The starting design is a 65-residue helical minibinder against a bacterial DUF924 domain-containing protein. Every structure and binding effect described here is a prediction from scoring computer-built interfaces, and none is measured.

Target: MTPSDIIDYWYSDRIKKTWFSSIPELDLEIKARYEKTWHLAKNDALDSWRESAEGCLALVIILDQFPLNMFRGDPRSFETESKAIEISKLAINKGFDKELTQEALPFLIMPLMHSENIQDQELSVRLFKQHNLADNLRFAEHHRDLIRKFGRFPHRNKTLGRESTEEEKQYLQSKNAFTG

Starting binder: MTLKEILEIAENLDNLEEVSKEELQAMIERLEAVLDGSEDSDLTPEEYEEVERKLQIVKMFYHGY

The binder's fourth helix makes most of the contact, with Q56, I57, M60 and F61 lying across the target's aromatic F20, F139 and F178. At the binder's tip, Y65 nestles against target F20, L68, M110 and H114. From the second helix, L13 rests on target R138 and F139, and E17 hydrogen-bonds to target H142.

## Candidate 1: K59R

K59R, in the fourth helix, is expected to enhance affinity. The lysine hydrogen-bonds to target S21 and the backbone of target K17. Arginine keeps the K17 bond, adds one to the backbone of target W19, and lies against F20 and S21, though without the S21 bond. Its broad guanidinium group probably suits this stretch of exposed backbone. It becomes the incumbent, the best design so far and the base for further edits.

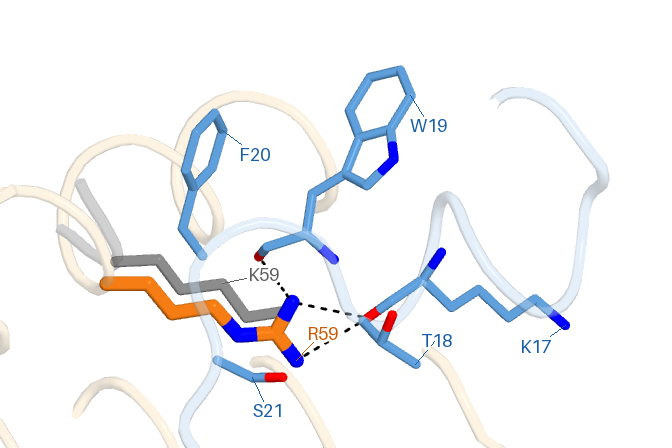
K59R beside target K17 to S21, with the old side chain gray, the new one orange and target residues blue. The close-ups each come from a single predicted structure, whose polar contacts are dashed; the discussion ignores those that don't recur across predictions.

## Candidate 2: E11D, L13T, E17I, R59I

With E11D, L13T, E17I and R59I together, predicted affinity falls sharply. The model cannot place this binder reliably, so there are no new contacts to read. Binder L13 had covered target R138 and F139, while E11 and E17 made backbone bonds to target R138 and N176. Isoleucine cannot reproduce R59's side-chain hydrogen bonds, but the loss cannot be assigned to one edit.

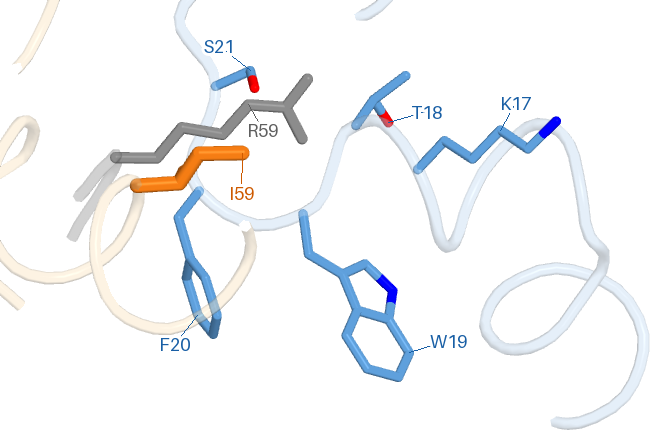
R59I with target K17, T18, W19, F20 and S21.

## Candidate 3: S20V

S20V leaves predicted affinity about the same. Serine and valine in this binder loop both only graze target K175, so the greasier side chain has little to bury. S20 stays.

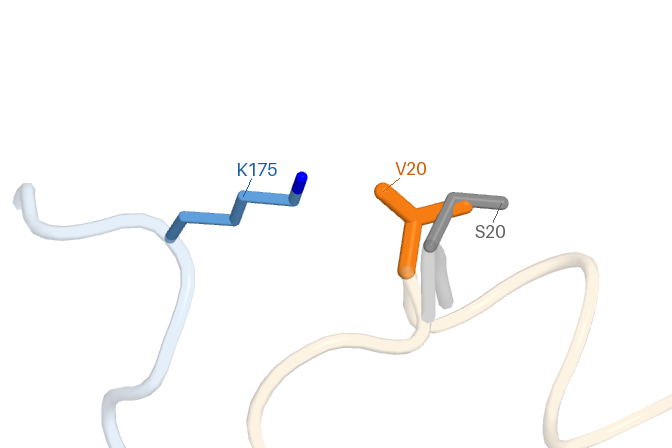
S20V with target K175.

## Candidate 4: L16F

L16F, in the second helix, scores level with the incumbent. Leucine brushes target N176, and phenylalanine finds no lasting partner. Binder K21 gains a bond to the backbone of target A177, without evident benefit, and the edit is dropped.

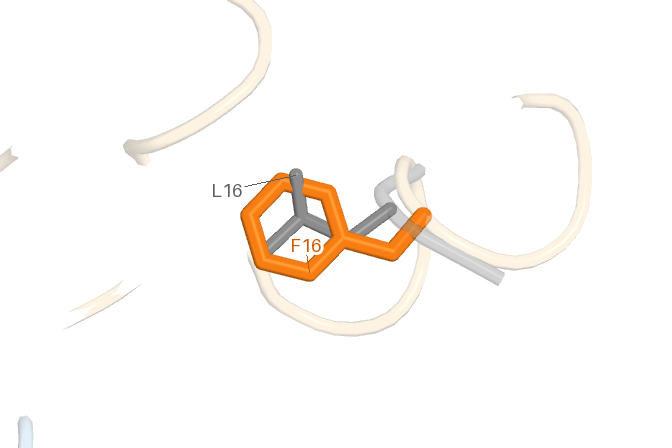
L16F, with no target residue near enough to draw.

## Candidate 5: R53L

The prediction hardly moves for R53L. This fourth-helix arginine forms a salt bridge with target D135, which leucine only skims. Neighboring binder K54 takes over the bridge, which may explain the tolerance. R53 is retained.

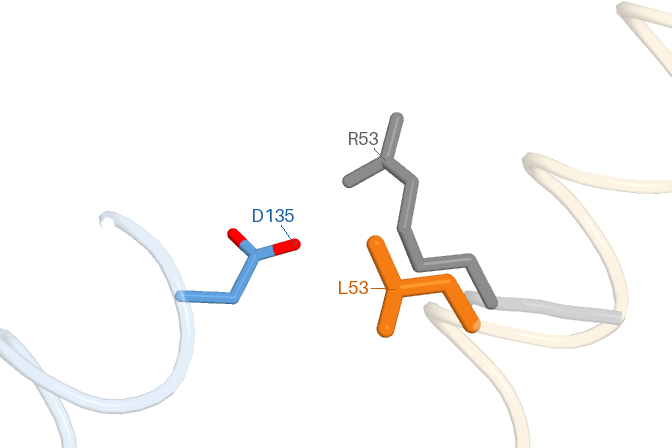
R53L with target D135.

## Candidate 6: Q56R

Q56R comes out ahead in the prediction. Glutamine at this fourth-helix position leans on target F20, whereas arginine reaches both W19 and F20. Binder R53 also settles against target D135. Arginine's long chain and flat head suit aromatic surfaces, and the wider contact seems to outweigh the nearby positive charge of target K16. This is the new incumbent.

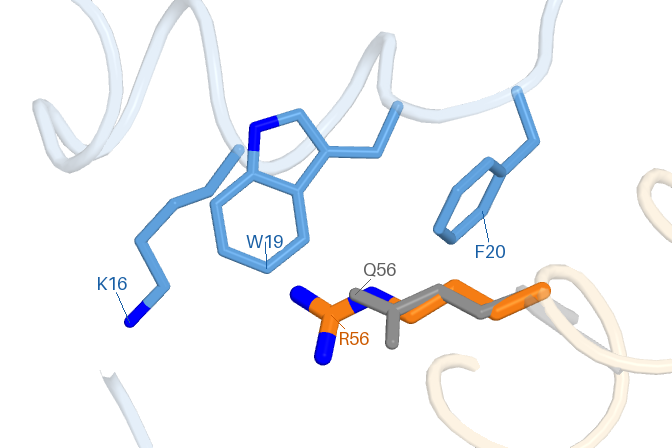
Q56R with target K16, W19 and F20.

## Candidate 7: Y65V

Y65V makes no clear difference to predicted affinity. The terminal tyrosine touches target F20, Q65, L68, M110 and H114 and hydrogen-bonds to Q65. Valine keeps only the F20 contact and the backbone bond to target H143. The contacts don't explain why so much can go at no apparent cost. The incumbent keeps Y65.

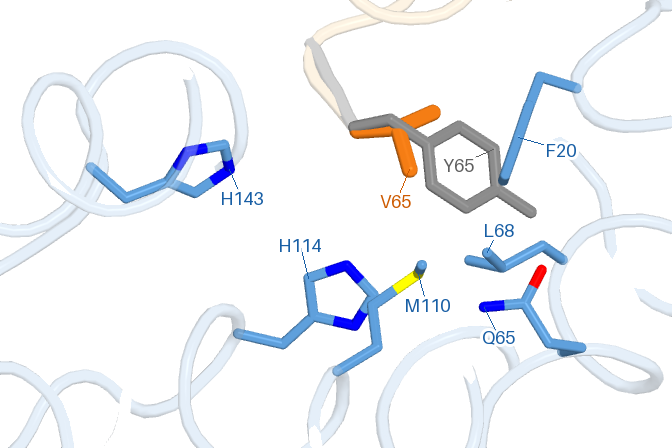
Y65V with target F20, Q65, L68, M110, H114 and H143.

## Candidate 8: K21R, R59Q, M60Q, Y65R

The combination of K21R, R59Q, M60Q and Y65R is expected to reduce affinity. Binder R21, in the third helix, hydrogen-bonds to target T179, and Q60 covers target F20 and F139 as methionine did. Binder Q59 bonds to target S21 but loses arginine's bonds to the K17 and W19 backbone.

Binder R65 finds polar partners, including target Q65 and N69, but sits near the like-charged target R72. Elsewhere, binder R56 leaves target W19, and binder G64 loses its bond to target H155. The lost backbone bonds and charge repulsion are plausible causes, though neither is isolated. The set is discarded.

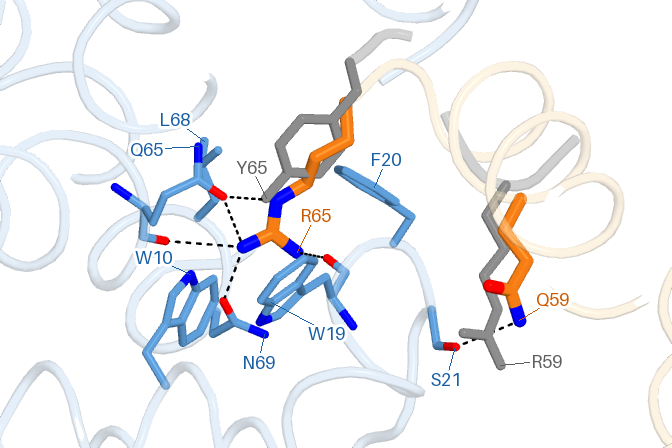
Y65R and R59Q with target W10, W19, F20, S21, Q65, L68 and N69.

## Candidate 9: H63T

H63T scores below the incumbent. Histidine, near the end of the fourth helix, sits loosely between target F20 to S22 on one side and T179 and G180 on the other. Threonine makes just a main-chain bond with G180. Its short, branched side chain may fill this gap poorly, and it is less comfortable in a helix. H63 remains.

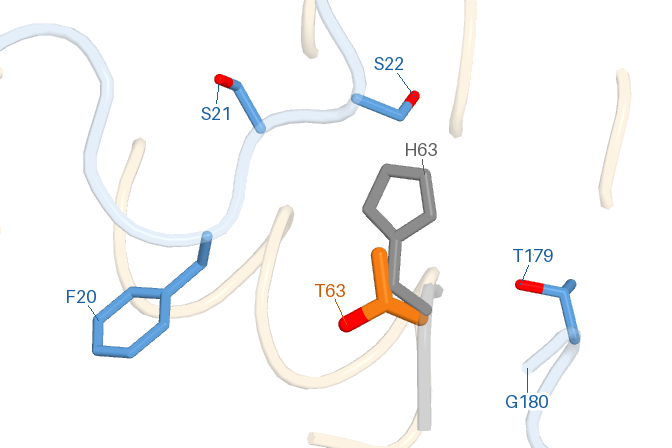
H63T with target F20, S21, S22, T179 and G180.

## Candidate 10: R56Q, M60K, H63N, G64P

Together, R56Q, M60K, H63N and G64P land far behind in the prediction, and no trustworthy bound arrangement emerges. R56Q reverses an earlier gain, and M60K puts a charge where methionine met target F20 and F139. Proline restricts the backbone where binder G64 bonded to target H155. Any of these could contribute, and H63N cannot be judged separately. The incumbent stands.

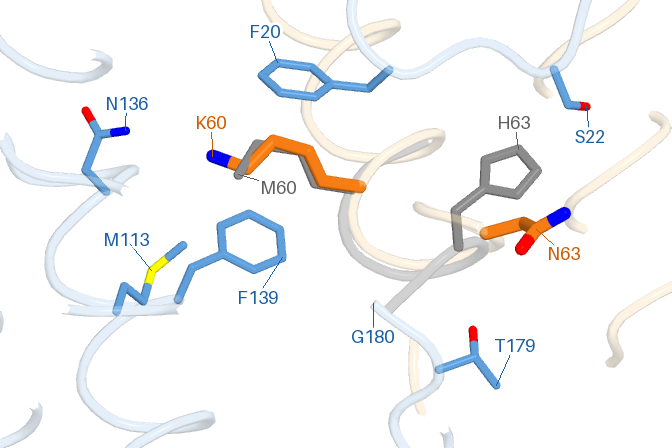
M60K and H63N with target F20, S22, M113, N136, F139, T179 and G180.

## Candidate 11: K21R, M60Q, H63N, Y65V

Predicted affinity rises with K21R, M60Q, H63N and Y65V. Binder N63 replaces histidine's glancing contacts with hydrogen bonds to target S22 and the F20 backbone. Binder V65 rests on target F20 and L68 while its backbone bonds to H114 and H143. Binder R21 trades lysine's bond to the target L172 backbone for one to T179, and Q60 preserves the contact with target F20 and F139. Binder R59 does lose its bond to target W19.

N63 is an appealing explanation, since Y65V alone changed little and K21R and M60Q also appear in candidate 8. The backgrounds differ, however, so the credit belongs to the set. All four edits enter the incumbent.

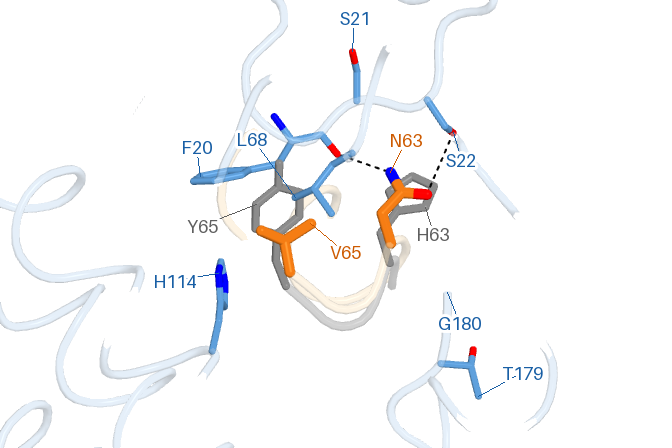
Y65V and H63N with target F20, S21, S22, L68, H114, T179 and G180.

## Candidate 12: V19Y, R53P, F61W, N63Q

V19Y, R53P, F61W and N63Q are jointly expected to hurt badly. Binder Y19 only brushes target K175 and N176, while W61 adds target H142 to its contacts with F139 and F178. Proline removes the salt bridge to target D135 and probably distorts the fourth helix. The longer Q63 gives up asparagine's bonds to target F20 and S22 for a main-chain bond with G180.

Binder L13 also leaves target H142, and V65 leaves target L68 and H114. Gains elsewhere, including a salt bridge from binder D14 to target R138, apparently fail to compensate. None of these edits is kept.

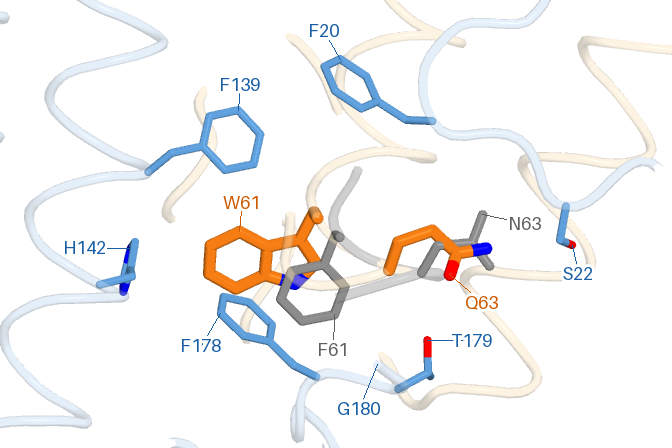
N63Q and F61W with target F20, S22, F139, H142, F178, T179 and G180.

## Candidate 13: E49K

E49K is neutral in the prediction. Neither side chain at this fourth-helix position steadily meets the target, which likely explains why reversing the charge matters so little. E49 stays.

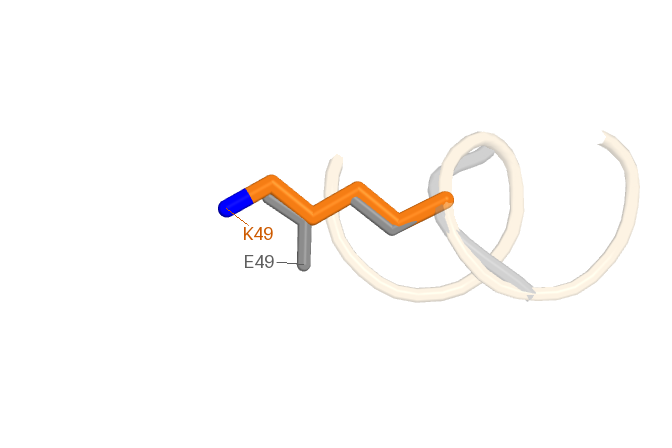
E49K, with no target residue in drawing range.

## Candidate 14: N15D

For N15D, predicted affinity holds steady. Neither asparagine nor aspartate here in the second helix has a regular target partner, and the edit is set aside.

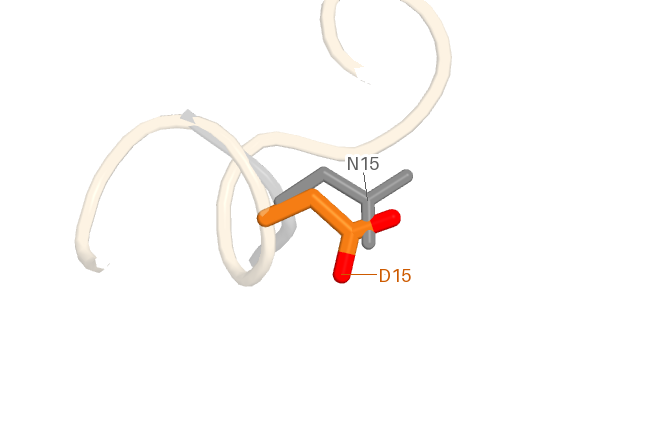
N15D, with no target residue close enough to show.

## Candidate 15: S41K

S41K is expected neither to help nor to hurt. This binder loop position makes no sustained target contact with either residue, so the incumbent is unchanged.

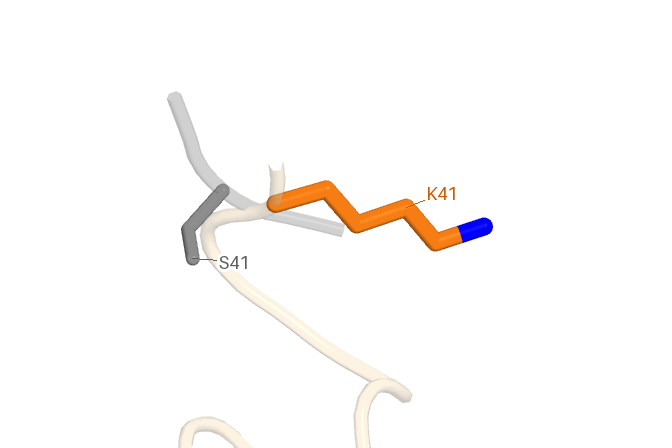
S41K, with no target residue nearby to draw.

## What the target wants

The best design is candidate 11, carrying K21R, Q56R, R59 in place of K59, M60Q, H63N and Y65V. It scores far above the start, with a confidently predicted interface.

Final binder: MTLKEILEIAENLDNLEEVSREELQAMIERLEAVLDGSEDSDLTPEEYEEVERKLRIVRQFYNGV

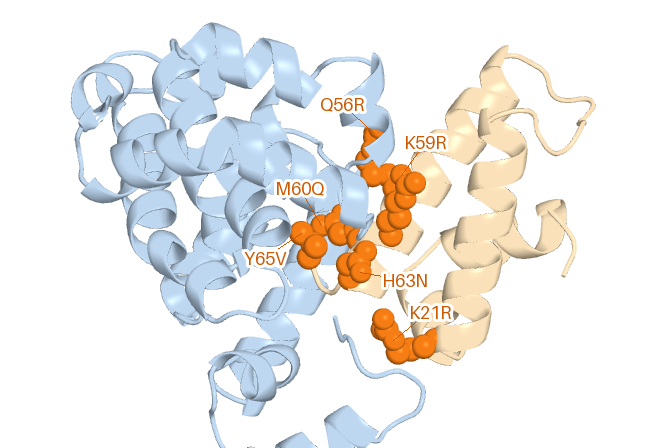
The final complex, with the target pale blue, the binder pale orange and side chains that differ from the start as orange spheres.

The predictions favor an intact fourth helix laid across the target's aromatic surface. Arginines at binder 56 and 59 have the clearest support, covering target W19 and F20 and bonding to the K17 backbone. Binder L13, I57 and F61 supply hydrophobic cover for target F139, though none is tested alone. Position 60 accommodates methionine or neutral glutamine between target F20 and F139.

Around that core, the best modelled interface uses asparagine at binder 63 to reach target S22 and the F20 backbone, with binder E17 and R21 bonding to target H142 and T179. Binder G64 and V65 offer backbone bonds to target histidines, and position 65 needs no large ring.

The predictions disfavor threonine at 63. They also suggest avoiding proline at 53 or 64, lysine at 60, arginine at 65, glutamine at 63 and replacing R59, although these appear only in combined edits. The substitutions tried at binder 15, 16, 20, 41 and 49, where target contact is slight or absent, offer no predicted gain.